Mutating a nanobody against a fungal phosphoglycerate mutase family protein

The target, a fungal phosphoglycerate mutase family protein: MGWFDDSSDQAQAYEEVTQRPHEAKWSHELIGGAAAYEAAKAYEDHVAQNGHPDEHAQAKEILAGAIGFFVDREVETKGLDFIDREKAKRHAQQQAEEQLNNQYGDRW

The starting nanobody, numbered sequentially along the chain: EVKLVESGGGLVQPGGSLRLSCAASGSLSILGAVGWYRQTPGKQRDLVADIMAAGYTYYGDSVKGRFTISRDNTKNTVYLQMNSLKPEDTAVYYCYGDTFTKTEYWGQGTQVTVSS

The two are predicted to dock like this:
Amino acid sequence: MGWFDDSSDQAQAYEEVTQRPHEAKWSHELIGGAAAYEAAKAYEDHVAQNGHPDEHAQAKEILAGAIGFFVDREVETKGLDFIDREKAKRHAQQQAEEQLNNQYGDRW
Amino acid sequence: EVKLVESGGGLVQPGGSLRLSCAASGSLSILGAVGWYRQTPGKQRDLVADIMAAGYTYYGDSVKGRFTISRDNTKNTVYLQMNSLKPEDTAVYYCYGDTFTKTEYWGQGTQVTVSS
């Protein structure tokens, strides 16, 4: 059950960030793609345990929280202060919300 | 609101193994990462390991290759398998969770003592 198939930019970004960090060409797009992938999993974990959020805004907030957490942790732990965190978060949020709507858009 | 409860600590000889468990009384799904910190007297808590929703793990340098973290969402439990234990691993181990809204939850701690 995945929002992003194995060939997607986001799945590939996630693999690069988590499995090959020493070879990664760091950018806000790479981190953002990886963060969107993580956020999709965090969202599905939330739904499995708590049910679907009643409001679209609540679903977006869950994604934003997971995205912010991932981006901040990666920038801090890998010393990537040159990365624009806010651009990475916006990039991730756009991608995650697009898939949220594809998967669940008719619920709201 | 999540309550974290650790178990599995104890006394073990050098080279031995322990498995720590952290049971969450709430949903693990509100936690962006969950794992363990440890603290020796007079020092700050150090991150030992944590694990994210999609399975991404982080390990402190001193435990890489010896410790393995995993999570079981169906049991709301995170496990830390500690192998090849050394006296330097002696500490109070705290289960730790950080929510997506950056609220931190801490367990009460479990003592791990590695001594011959």

All structures and binding effects here were computed rather than measured, and may be mistaken.

Mutant 1. Changing G to H at position 32 and A to S at position 33, both in CDR1, was predicted to weaken binding. In the parent sequence, G32 had grazed the target's F69 and A33 had packed against it. The mutant had no reliable bound structure. Extra bulk or polarity beside that aromatic ring may have been unwelcome, but the two effects could not be separated.

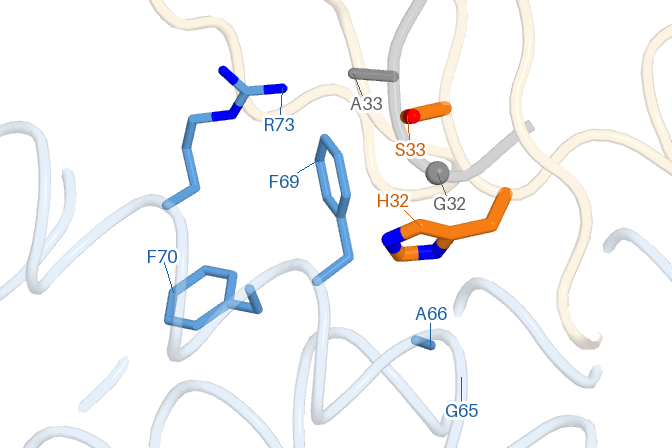
G to H at 32 and A to S at 33, with old side chains gray, new ones orange, and target residues including F69 and F70 blue. These views use one predicted model apiece and draw its polar contacts as dashes; the text follows the consensus of the predictions, so the two can differ.

Mutant 2. With G to N at position 32 and F to L at position 100, the nanobody was predicted to bind worse. F100, in CDR3, had rested on the target's A42, G65 and A66, small helical residues that leave room for a broad ring. Leucine may have covered them less well, though N32 could also have been responsible, and no dependable pose emerged.

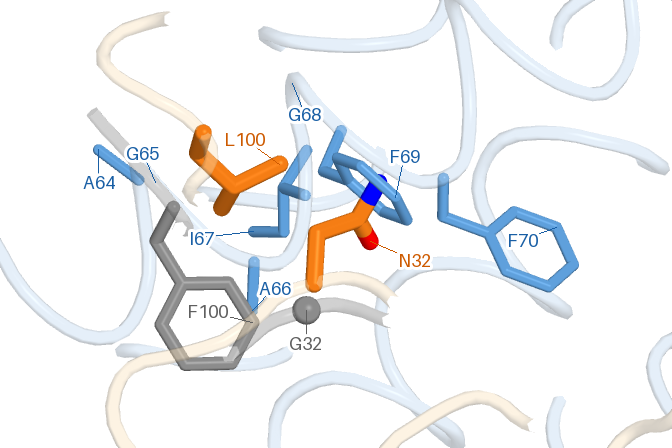
F to L at 100 and G to N at 32, overlaid on the parent pose near target G65, A66 and F69.

Mutant 3. G to Y at position 32 left predicted binding about the same. Y32 packed on the target's A42, A66 and F69 and hydrogen-bonded to the backbone of A66. The pose shifted, however. The binder's Y37 and L47 reached target R73 while its M52 let go, and its S29 traded target D45 for Q49 as its S27 lost a hydrogen bond to Q49. Gains and losses apparently cancelled, and the parent sequence was kept.

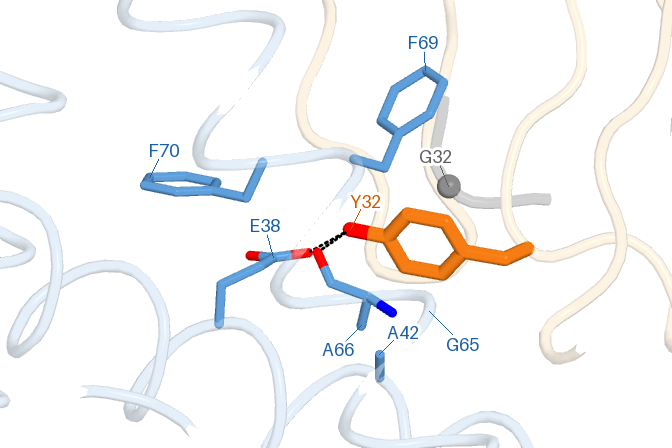
G to Y at 32, with target A42, A66 and F69.

Mutant 4. L to T at position 28, together with F to D at position 100, was predicted to bind worse. The binder's L28 had only brushed target Q49, whereas F100 had covered a nonpolar patch. The mutant could not be placed with confidence. Burying a carboxylate against alanine and glycine is costly, which made D100 the likelier, though unproven, cause.

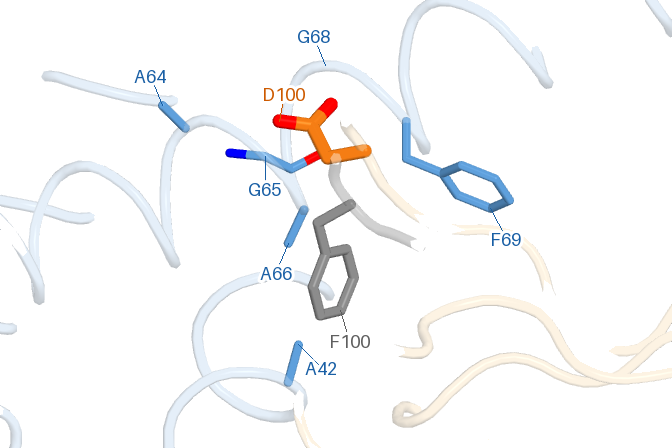
F to D at 100, overlaid on the parent pose near target A42, G65 and A66.

Mutant 5. F to Y at position 100 was predicted to bind far better. Y100 kept the contacts with target A42, G65 and A66 and added packing on F69. This seemingly outweighed two losses: the hydrogen bond from binder S29 to target N50, and the packing of binder A53 on target A42. No hydrogen bond appeared for the new hydroxyl, so a better-seated ring was the more plausible explanation. This mutant became the parent sequence.

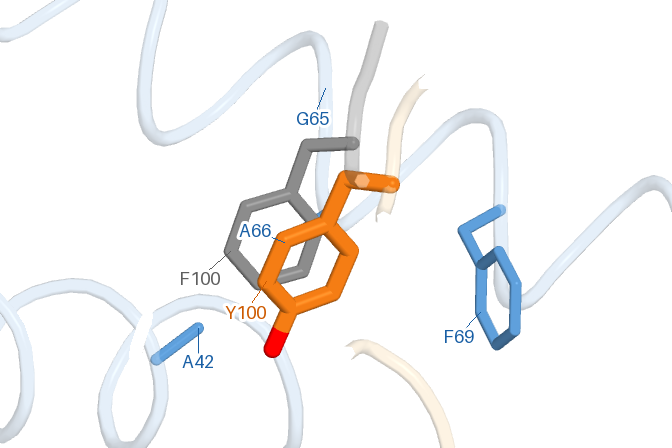
F to Y at 100, with target A42, G65, A66 and F69.

Mutant 6. Predicted binding fell sharply with M to V at position 52 and Y to I at position 100. M52, in CDR2, had stretched across the target's E38, F69, F70 and R73. Both replacements were hydrophobic but shorter and branched near the backbone, and no convincing complex was obtained. Greasiness without reach was probably insufficient at one or both sites.

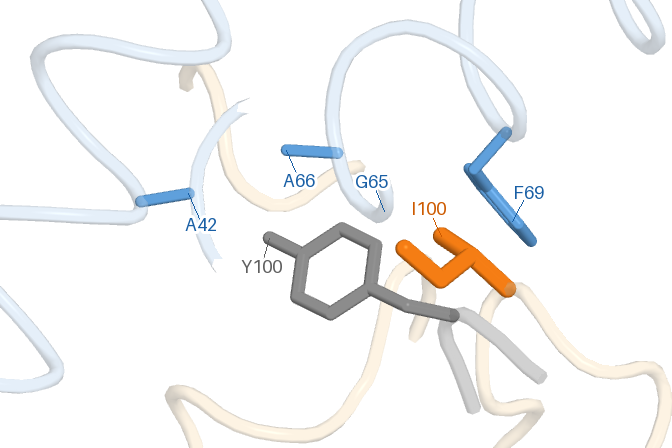
Y to I at 100, overlaid on the parent pose near target A42, G65, A66 and F69.

Mutant 7. Y to P at position 100 and K to R at position 102 gave a mutant predicted to bind far worse. The binder's K102 had formed a salt bridge with target D72, which arginine could in principle have kept. Proline removed the aromatic ring and would have constrained the CDR3 backbone, so it was the stronger suspect, but there was no trustworthy pose to check.

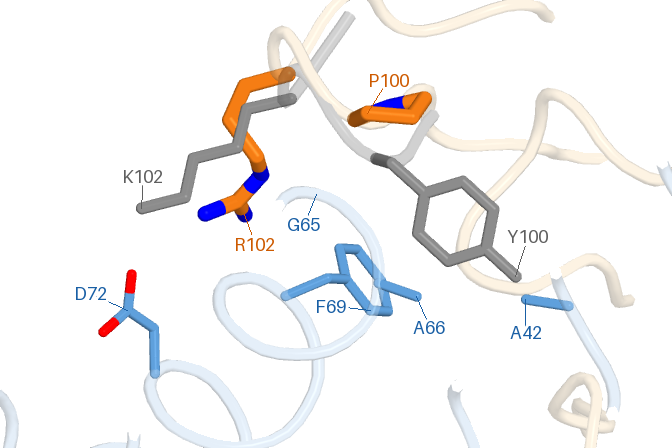
Y to P at 100 and K to R at 102, overlaid on the parent pose near target A66, F69 and D72.

Mutant 8. A to F at position 53, in CDR2, was predicted to bind worse. A53 had packed on target K41 and hydrogen-bonded through its backbone to E38. F53 did neither and lay against D45 instead. The binder's A54 also lost target Y14 and Y37, and its M52 lost R73, despite new contacts from its Y37 and D50 to R73 and from D50 to F69. The large ring probably pushed the loop out of its seat.

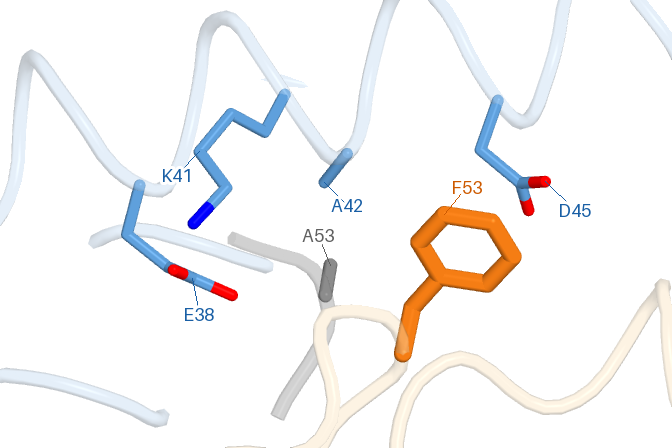
A to F at 53, with target E38, K41, A42 and D45.

Mutant 9. After D to A at position 98, in CDR3, the nanobody was predicted to bind far worse. Both residues packed on target F69, so the contacts did not explain the drop. The acid may have supported the loop's shape or complemented nearby positive charge on the target.

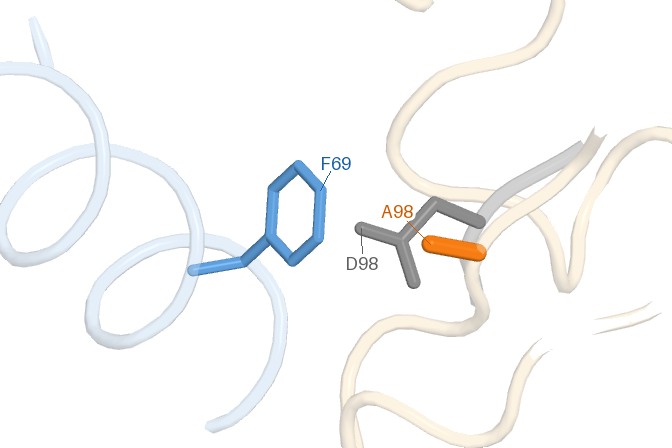
D to A at 98, with target F69.

Mutant 10. S to L at position 27 plus A to Y at position 54 was predicted to weaken binding greatly. The binder's S27 had touched target Q49. Its A54 had nestled among target Y14, Y37, E38 and K41, with a backbone hydrogen bond to E38. No reliable pose was found. Tyrosine may have been too large for so enclosed a site, although L27 could have contributed.

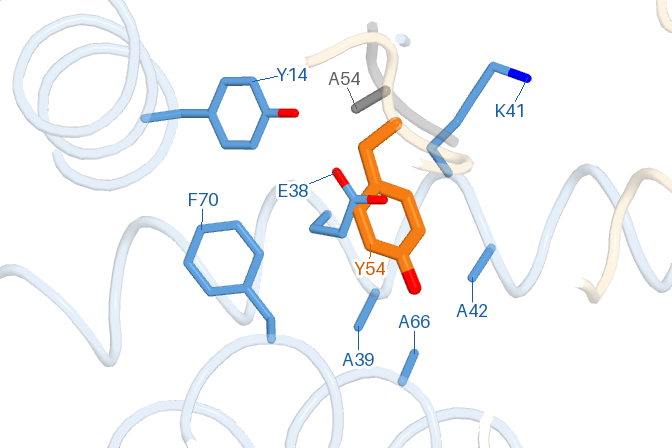
A to Y at 54, overlaid on the parent pose near target Y14, E38 and K41.

Mutant 11. On its own, M to N at position 52 was predicted to bind far worse. Methionine's flexible chain had lain against the target's F69 and F70 rings and alongside E38 and R73. With asparagine, the binder no longer settled into a credible complex. This suggested that the site needed length and nonpolar surface, consistent with mutant 6.

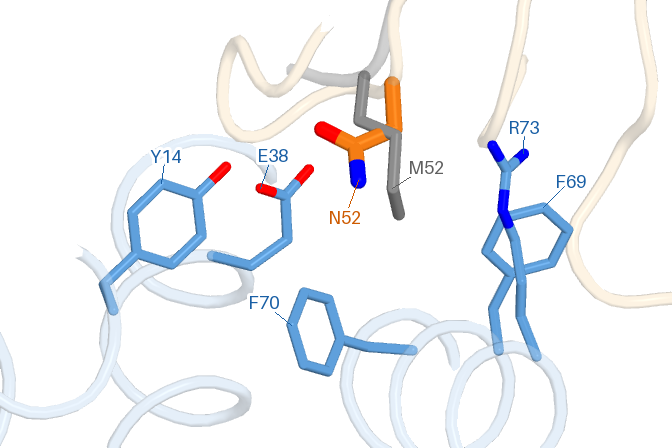
M to N at 52, overlaid on the parent pose near target E38, F69, F70 and R73.

Mutant 12. A large loss of predicted binding followed G to A at position 32 and A to D at position 54. The bound arrangement became uncertain. Since the binder had tolerated tyrosine at 32, a methyl group there seemed the lesser problem. D54 would have brought a negative charge into a snug site beside target E38, a plausible but unconfirmed cause.

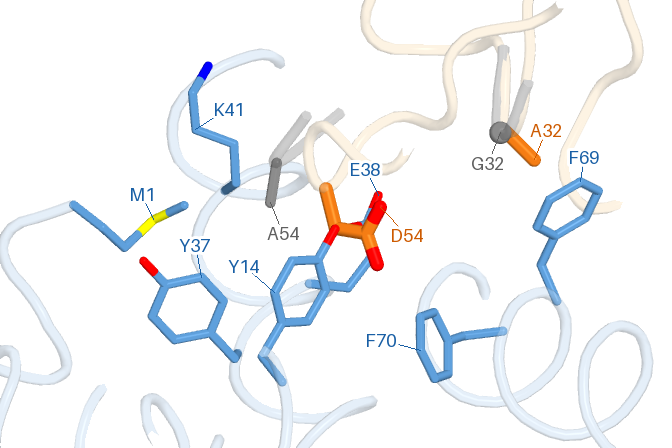
A to D at 54 and G to A at 32, overlaid on the parent pose near target Y14, E38, K41 and F69.

Mutant 13. Y to K at position 58, in CDR2, was predicted to bind far better. Y58 had made no consistent contact with the target. K58 formed a salt bridge with target E74, hydrogen-bonded to T77 and packed on R73. These gains evidently outweighed the nearby positive charges of R73 and K78, perhaps because lysine's flexible chain could steer its tip toward the acid. The mutation joined Y100 in the parent sequence.

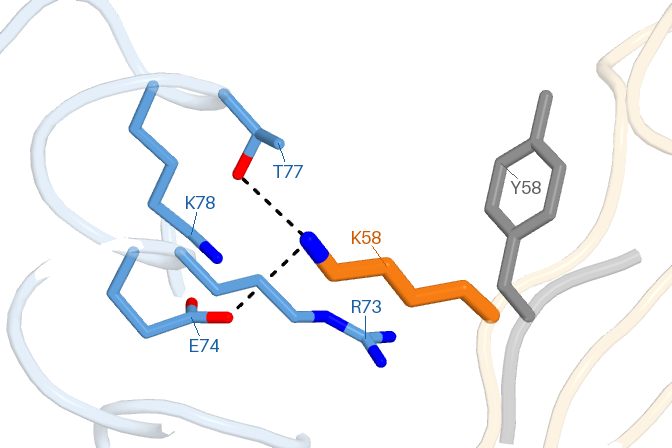
Y to K at 58, with target R73, E74, T77 and K78.

Mutant 14. D to E at position 98 made little difference to predicted binding, and the parent sequence stayed. E98 packed on target F69 as D98 had. Set beside the alanine of mutant 9, this suggested that the carboxylate mattered more than the exact length of the side chain.

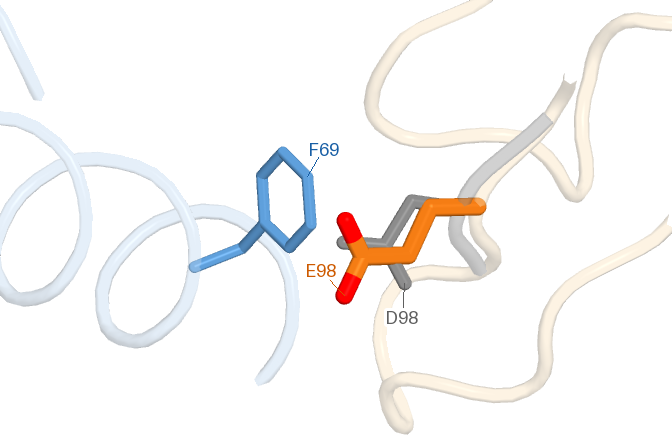
D to E at 98, with target F69.

Mutant 15. L to F at position 31 with Y to R at position 56 was predicted to bind better. Neither residue at binder position 31 made steady contact with the target. R56 kept tyrosine's packing on target Y14 and T18 and its backbone hydrogen bond to Y14, and turned a hydrogen bond with E74 into a salt bridge. It gave up packing on F70 and E74 and a hydrogen bond to K78, now a like-charged neighbor. Meanwhile the binder's K58 lost its bridge to E74 and moved away from R73, which gained a salt bridge with binder D98. Better charge pairing may have helped, but an indirect effect of F31 could not be excluded. Both mutations entered the parent sequence.

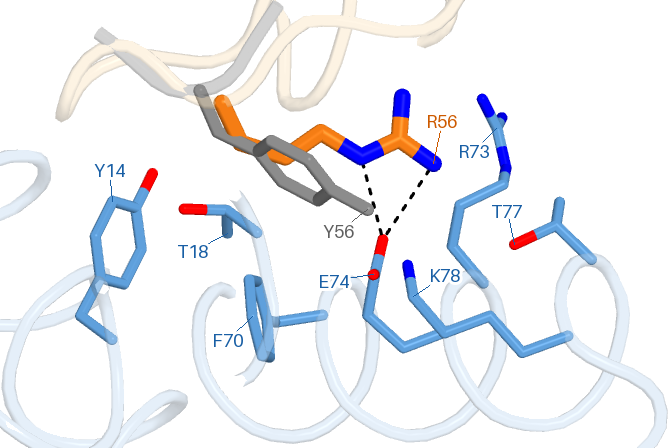
Y to R at 56, with target Y14, T18, E74 and K78.

Mutant 16. With A to V at position 53, predicted binding was essentially unchanged. Unlike phenylalanine, valine preserved the backbone hydrogen bond to target E38 and the packing on K41. It also reached A42 and D45, but the binder's Y100 lost its contact with A42. The added bulk seemed to fit without a net benefit, and the mutation was not carried forward.

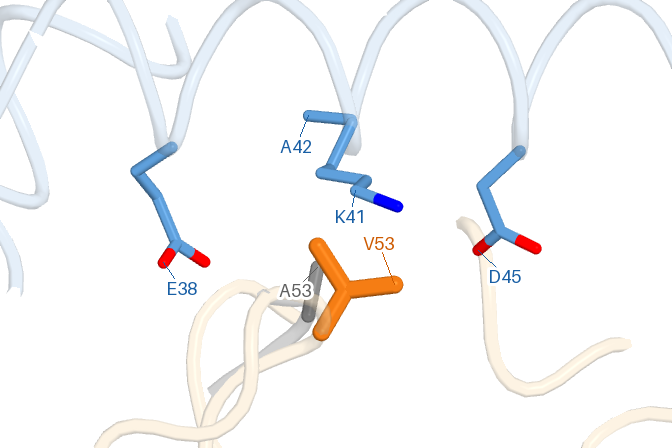
A to V at 53, with target E38, K41, A42 and D45.

Mutant 15 was the best design overall, carrying F31, R56, K58 and Y100. Its interface was modelled with confidence, and it was predicted to bind far better than the starting nanobody.

The final sequence: EVKLVESGGGLVQPGGSLRLSCAASGSLSIFGAVGWYRQTPGKQRDLVADIMAAGRTKYGDSVKGRFTISRDNTKNTVYLQMNSLKPEDTAVYYCYGDTYTKTEYWGQGTQVTVSS

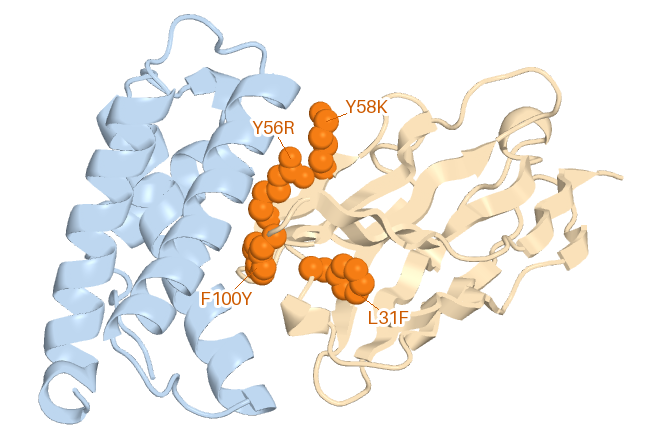
The final complex, with the target pale blue, the binder pale orange and the side chains that differ from the start as orange spheres.

On this helical target, the predictions favored a nonpolar center built around F69. That called for an aromatic ring at binder position 100, preferably tyrosine, over target A42, G65 and A66, and a long nonpolar methionine at 52 against target F69 and F70. Small residues suited binder positions 53 and 54, whose backbone bonded to target E38: alanine or valine at 53, and alanine at 54.

Around that center, the predictions favored complementary charge. An acid belonged at binder position 98, which in the final model joined binder D50 in pairing with target R73. The binder's R56 and K58 faced target E74 and T77, and its K102 paired with D72. The changes to avoid were a short polar residue at 52, a large ring at 53 and loss of the acid at 98. Nonaromatic residues at 100 and bulk or negative charge at 54 also looked unfavorable, though these were tested only alongside other mutations.